Side-chain changes in a minibinder against a YHS domain-containing protein

The target is a YHS domain-containing protein from Oceanispirochaeta.

Target sequence: MKQKILKLRRILLMAILGTAISAALTAGEINTDRNNTAIKGYDPVSYFLESDARKGSSKYSLEWKGATWYFSTDENRSLFASNPEKYAPRFGGYCANGLSDRHKIGGNPQIWLIQEGELFFFFSRRGRSAWIDDSSKKLAAESYWKLVQFQ

Starting binder sequence: QQQQQQELQEEIDDLQQEIENDEALLKYYQQNPKGKADRQLIPDLKEVIKDKKEKKAKVEQQKAQQ

Predicted structure:
């Protein structure tokens, strides 16, 4: 009886530790506000369909990668649900130019760019211009993102 | 309406918190730059702080006109 209880305690402790490690590994991957809302509640699909930064509604939402995502329509939510990687901003919505310079700083959903079918956010208009002017920044940002995406 | 007034006030409060955070970062990097990348962040922070202050003022004006 005591050996069964010890095994159950170890299994429970490992499950708790595994859950905590998994949560820590996903922490910081999506740029969220204090309410755990991704990208300040902007609809990530609207950039592709309407070339416009549109605020979503809590009426149309879903959970993805540990964050709550808002959409302006139920159709946009359904499009995202079927292929979130197509519509989600690269780098979790953090500033792409910042990452190329080894800074993990939030992107502004109103300072955006679609480049080769991918959505990017930037902290500043200056950072977006620097990104556009230097195509080597994308590889640098991707390399640094692998190091910091969960921090 | 009351819902719109609350939403405007929440936006003002969020902008104020972001401005304070950005000002703290600006002060930090002005005092402790660790190379070119840190120094290049300074003008970005100045641009963003200015833009957020202007936006906050516009939202405050909109709320006062409601």
């Amino acid at each position: 009886m005591k050996q069964k209880i010890l095994k159950l305690r170890r299994i429970l402790l490992m499950a708790i530790l595994g859950t905590a490690i998994s949560a820590a590994l996903t922490a910081g991957e999506i740029n969220t506000d204090r309410n755990n809302t991704a990208i300040k509640g902007y609809d990530p699909v609207s950039y592709f369909l309407e070339s416009d930064a549109r605020k979503g509604s809590s009426k149309y939402s879903l959970e993805w990668k540990g964050a709550t995502w808002y959409f302006s329509t139920d159709e946009n939510r359904s499009l995202f649900a079927s292929n979130p990687e197509k519509y989600a901003p690269r780098f979790g919505g953090y500033c792409a130019n910042g990452l190329s310079d080894r800074h993990k700083i939030g992107g502004n959903p109103q300072i955006w760019l679609i480049q080769e079918g991918e959505l990017f956010f930037f902290f500043s208009r200056r950072g977006r211009s620097a990104w556009i002017d230097d195509s080597s920044k994308k590889l640098a940002a991707e390399s640094y993102w692998k190091l910091v995406q969960f921090q | 309406q009351q819902q719109q007034q609350q939403e405007l006030q929440e936006e003002i409060d969020d902008l104020q918190q972001e401005i304070e955070n950005d000002e703290a970062l600006l002060k930090y990097y002005q005092q402790n730059p660790k190379g070119k990348a840190d120094r290049q962040l300074i003008p970005d922070l100045k641009e963003v702080i200015k833009d957020k202050k202007e936006k906050k003022a516009k939202v405050e004006q909109q709320k006062a006109q409601q």

All structures and binding changes here come from a computational model's assessment of predicted interfaces, and none is measured.

The first design puts tyrosine in place of Glu18, in the binder's first helix, and is strongly disfavored by the calculation. Glu18 forms a salt bridge with the target's Lys40, whereas with tyrosine the model cannot place the binder reliably. A neutral, bulky ring is probably a poor substitute for a carboxylate opposite this lysine. The starting binder remains the parent sequence, the best so far and the one on which the next change is made.

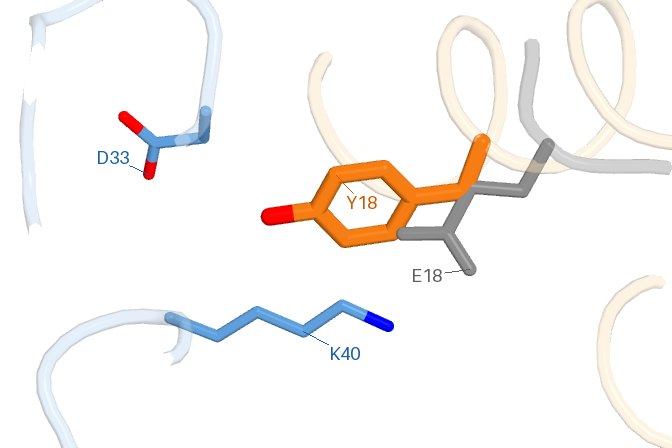
Tyrosine (orange) in place of the binder's Glu18 (gray), with the target's Asp33 and Lys40 (blue). These views use one predicted model apiece and draw its polar contacts as dashes; a bond that most other predictions lack is treated as absent in the text.

With isoleucine in place of Asp22, also in the first helix, predicted binding is much weaker. The aspartate only grazes the target's Phe123, and the isoleucine design has no dependable docking arrangement. A hydrophobic side chain might seem to suit a neighboring phenylalanine, and so faint an original contact does not explain the size of the loss. Asp22 stays.

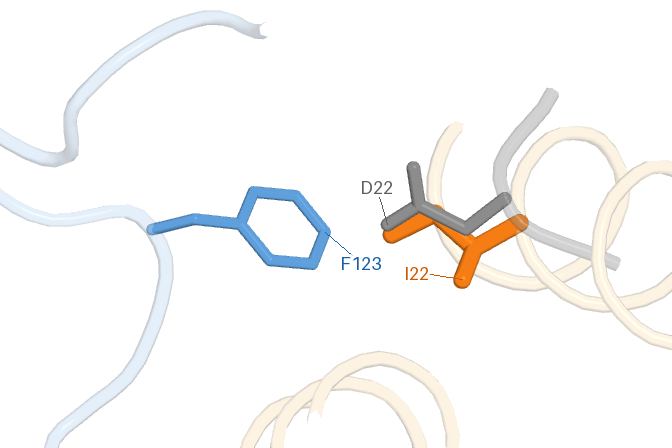
Isoleucine in place of the binder's Asp22, with the target's Phe123.

Asparagine in place of Lys55, in the second helix, leaves predicted affinity about the same. The lysine just brushes the target's Gln110, and the shorter asparagine makes no consistent contact. This edge of the interface appears to contribute little, and the change is not kept.

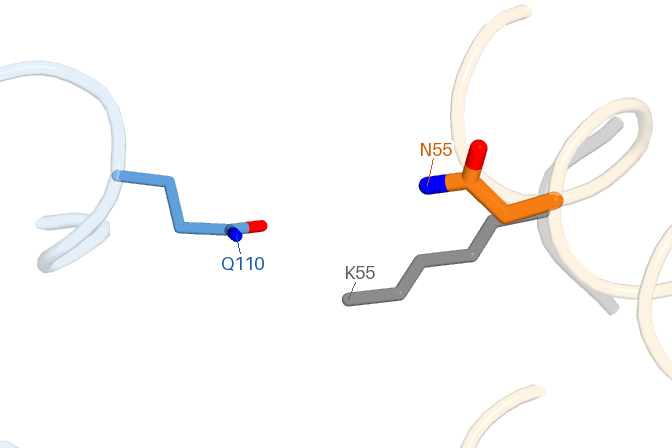
Asparagine in place of the binder's Lys55, with the target's Gln110.

Predicted affinity increases greatly with tyrosine in place of Gln17, in the first helix. The glutamine has no lasting contact with the target, while the tyrosine lies against the target's Gln3 and Arg34. A broad aromatic face suits the flat, charged end of an arginine, which may account for part of the gain.

The binder also settles differently. Its Tyr29 now rests against the target's His103, its Leu41 against Phe123 and its Asp44 against Arg126. Meanwhile, binder Gln40 loses a backbone hydrogen bond to the target's Arg126, Pro43 comes away from that same arginine, and Glu47 stops packing against Ser124. The benefit may therefore be spread across the interface. The Tyr17 design becomes the parent sequence.

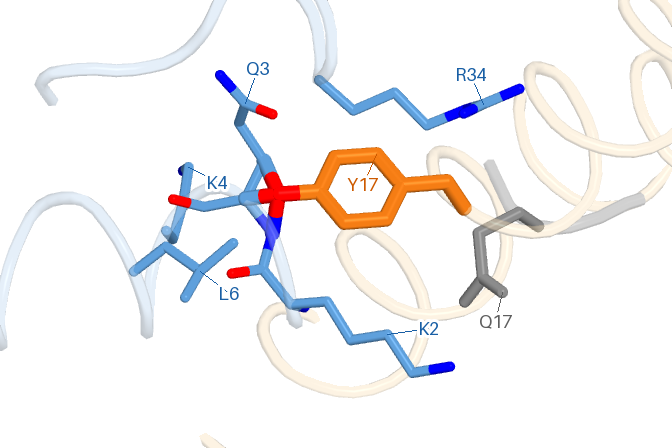
Tyrosine in place of the binder's Gln17, with the target's Lys2, Gln3, Lys4, Leu6 and Arg34.

The next design has asparagine in place of Gln1, and the calculation shows no real preference. Neither amide, at the binder's nonhelical tip, keeps any contact with the target. The modelled binder moves even so, showing that a new placement need not mean a better one. The parent sequence is retained.

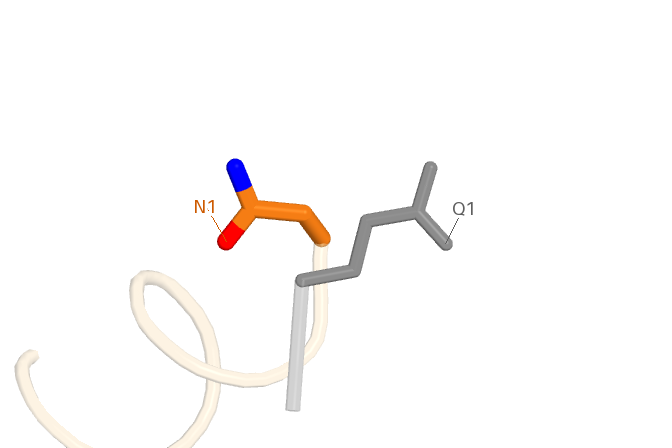
Asparagine in place of the binder's Gln1, with no target residue near enough to draw.

Asparagine in place of Asp38, in the second helix, makes predicted binding much weaker. Asp38 forms a hydrogen bond with the target's His103, and after the change the model finds no trustworthy complex. Asparagine is nearly the same size and can still form hydrogen bonds, so the result suggests that the charged carboxylate itself matters beside this histidine. The change is dropped.

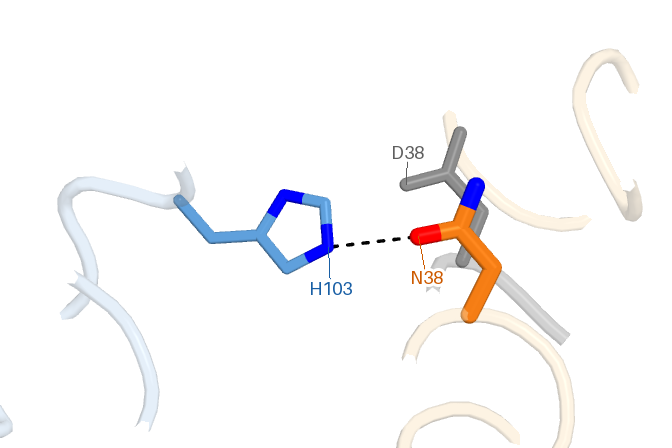
Asparagine in place of the binder's Asp38, with the target's His103.

With arginine in place of Gln40, in the second helix, predicted affinity is essentially unchanged. The glutamine lightly touches the target's Arg126, while the arginine forms a salt bridge with the target's Asp101. The binder adjusts its position, bringing its Asp22 against the target's Phe123. These additions bring no net gain, perhaps because pairing charges costs them some favorable contact with water. Gln40 is kept.

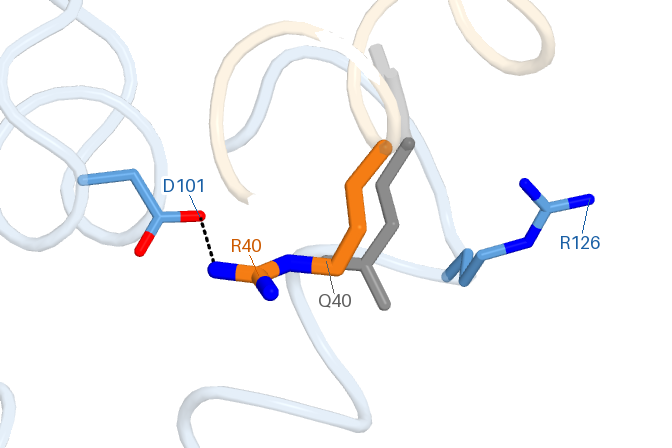
Arginine in place of the binder's Gln40, with the target's Asp101 and Arg126.

Aspartate in place of Asn21, in the first helix, is disfavored by the calculation. Asn21 has no regular partner on the target, whereas the aspartate makes a salt bridge with the target's Arg9 and the binder repositions. The new pair does not explain the decline. One possibility is that another negative charge sits poorly near the binder's own Glu18 and Asp22. The parent sequence keeps its asparagine.

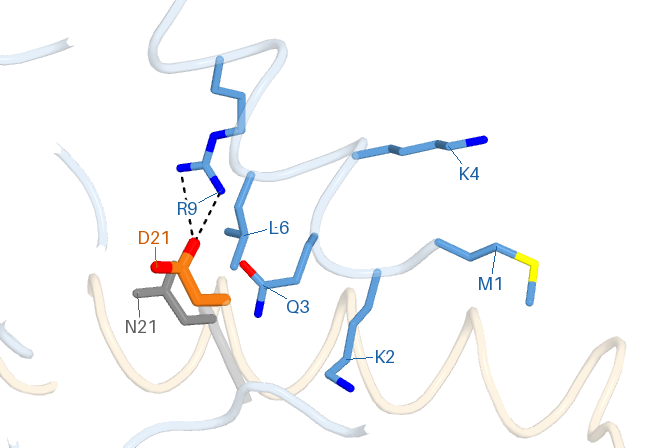
Aspartate in place of the binder's Asn21, with the target's Met1, Lys2, Gln3, Lys4, Leu6 and Arg9.

Phenylalanine in place of Leu45, in the second helix, has little effect on predicted binding. Both side chains lie against the target's Phe123, as suits a hydrophobic pairing. With the larger ring, the binder moves and its Leu41 loses contact with that phenylalanine. Any benefit from the ring may be offset by that loss, and Leu45 stays.

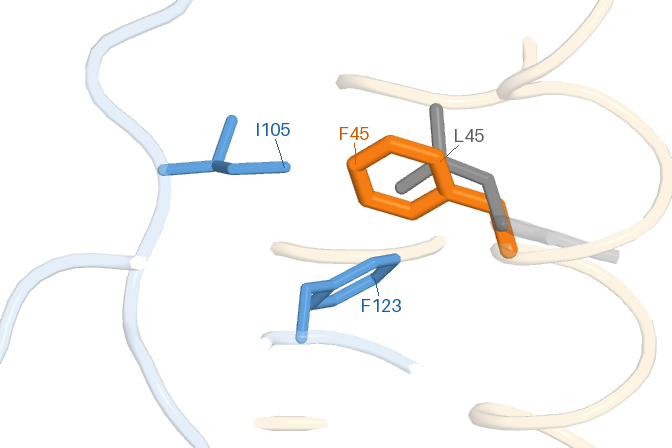
Phenylalanine in place of the binder's Leu45, with the target's Ile105 and Phe123.

Predicted affinity decreases sharply with leucine in place of Asp38. Leucine's side chain cannot reproduce the hydrogen bond to the target's His103, and the binder's placement becomes uncertain. A polar amide and a hydrophobic group have now both fared badly here, which supports the inference that the site needs aspartate's negative charge. The parent sequence stands.

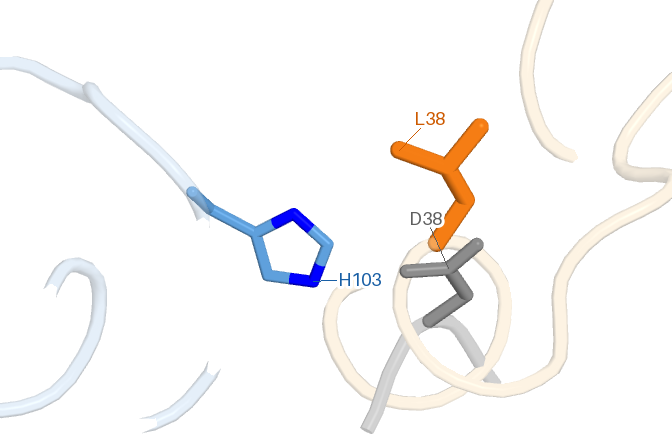
Leucine in place of the binder's Asp38, with the target's His103.

The design with histidine in place of Tyr17 is heavily disfavored by the calculation. Where tyrosine lies against the target's Gln3 and Arg34, histidine only skims Arg34. As the binder resettles, its Leu41 leaves the target's Phe123 and its Pro43 returns to Arg126. Binder Glu47 gains a salt bridge with the target's Arg125 and a hydrogen bond to that residue's backbone, but these do not compensate. Aromatic character alone seems insufficient at position 17, where the larger tyrosine ring probably provides better coverage. Tyr17 is retained.

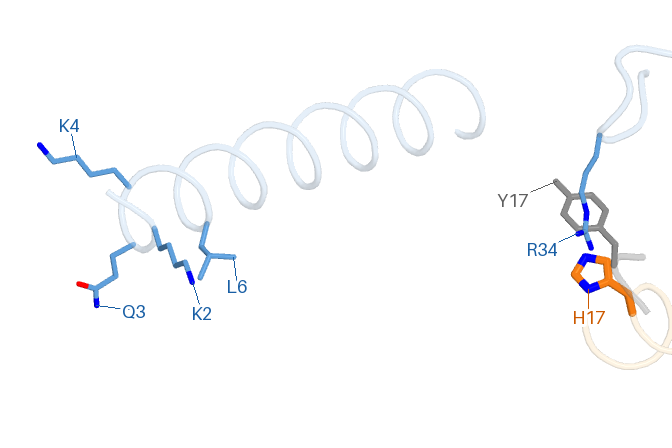
Histidine in place of the binder's Tyr17, with the target's Lys2, Gln3, Lys4, Leu6 and Arg34.

Isoleucine in place of Ala37, in the second helix, gives far weaker predicted binding. The alanine's methyl group sits against the target's Asp101, and with isoleucine no convincing bound arrangement emerges. A branched hydrophobic side chain may be too large for this spot and could disturb the neighboring bond from binder Asp38 to the target's His103. The change is discarded.

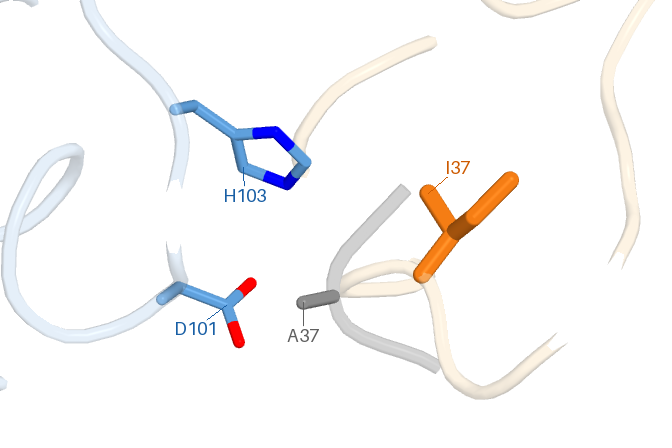
Isoleucine in place of the binder's Ala37, with the target's Asp101 and His103.

With tyrosine in place of Asp14, in the first helix, predicted affinity decreases steeply. The salt bridge to the target's Arg34 gives way to packing against its Asp33 and Arg34. The binder shifts, and its Lys52 is no longer close to the like charge of the target's Lys40, yet that relief does not rescue the design. Arg34 appears to be best served by a negative charge at position 14 alongside the ring at position 17. Asp14 stays.

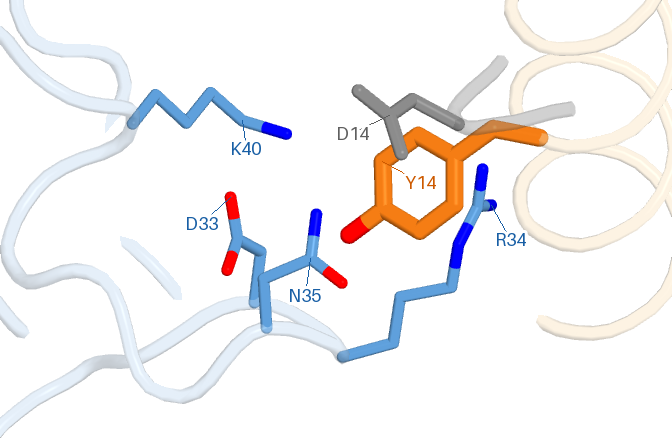
Tyrosine in place of the binder's Asp14, with the target's Asp33, Arg34, Asn35 and Lys40.

Asparagine in place of Glu10, one turn earlier in the same helix, leaves predicted binding much as it was. Glu10 also forms a salt bridge with the target's Arg34, which dwindles to a faint touch with asparagine as the binder moves. This bridge seems dispensable, possibly because binder Asp14 is still available to pair with the arginine. The parent sequence is unchanged.

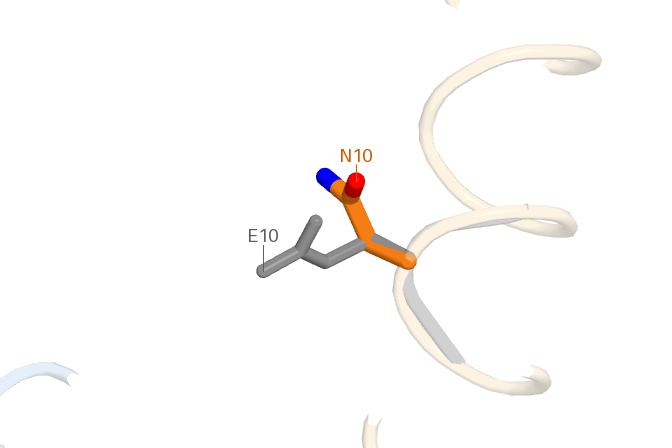
Asparagine in place of the binder's Glu10, with the old binder overlaid on the new pose and no target residue near enough to draw.

Leucine in place of Pro43, in the second helix, is favored by the calculation. Neither the parent's proline nor the leucine holds a contact with the target. The binder's placement changes so that its Asp22 meets the target's Phe123 and its Gln40 lies against Arg126. In exchange, binder Leu41 leaves the target's Phe123, and Asp44 loses both its hydrogen bond and its packing with the target's Ser124.

These trades do not clearly explain the gain. Proline lacks the backbone hydrogen that helices use for bonding, while leucine readily forms helices, so a more regular second helix is a plausible cause. The design with Tyr17 and Leu43 becomes the parent sequence.

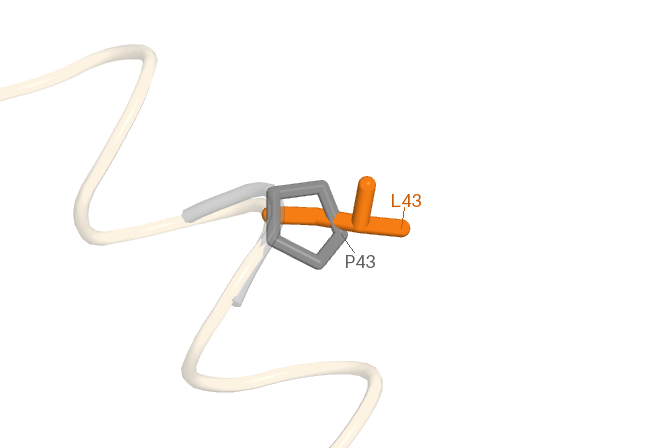
Leucine in place of the binder's Pro43, with the old binder overlaid on the new pose and no target residue near enough to draw.

Phenylalanine in place of Ala24, in the first helix, makes no appreciable difference to predicted affinity. The alanine is in marginal contact with the target's Ala20, while the ring finds no consistent partner as the binder moves. Extra hydrophobic surface apparently offers little without something to cover, and the change is not kept.

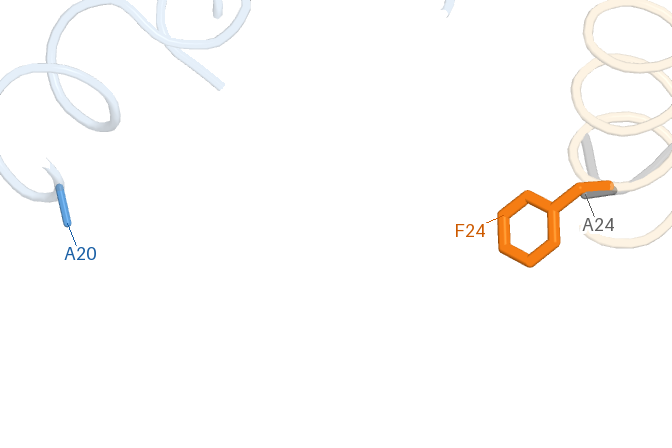
Phenylalanine in place of the binder's Ala24, with the target's Ala20.

The best design overall carries tyrosine in place of Gln17 and leucine in place of Pro43. Its interface is modelled with confidence, and its predicted binding is much stronger than that of the starting binder.

Final binder sequence: QQQQQQELQEEIDDLQYEIENDEALLKYYQQNPKGKADRQLILDLKEVIKDKKEKKAKVEQQKAQQ

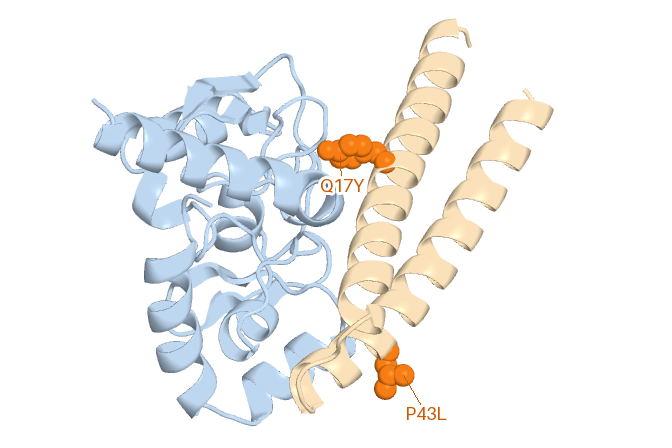
The whole final complex, with the target in pale blue, the binder in pale orange and the changed side chains, Tyr17 and Leu43, as orange spheres.

For this target, the predictions favor acidic side chains at binder positions 14 and 18, paired with the target's Arg34 and Lys40, and a tyrosine at 17 lying against Arg34. At the target's Asp101 and His103, they favor a small alanine at 37 and a hydrogen-bonding aspartate at 38, with binder Tyr29 and Leu41 also resting against the histidine. The target's Phe123 is covered by binder Asp22, Asp44, Leu45 and Val48, and either leucine or phenylalanine serves at 45. Binder Asp44 also forms a salt bridge with the target's Arg126, which Gln40 lies against. Leucine is preferred to proline at 43, probably for the sake of the helix.

The predictions argue against replacing the acids at 14 and 18 with tyrosine, removing the charge at 38, adding bulk at 37, or introducing histidine at 17, aspartate at 21 or isoleucine at 22. The changes tried at 1, 10, 24, 40 and 55 matter little, and the closeness of binder Lys52 to the target's Lys40 remains a possible repulsion that no change addresses directly. A new salt bridge is not enough by itself to strengthen predicted binding, so the calculation favors preserving the key charge pairings, covering Arg34 with a broad ring and keeping proline out of the middle of the second helix.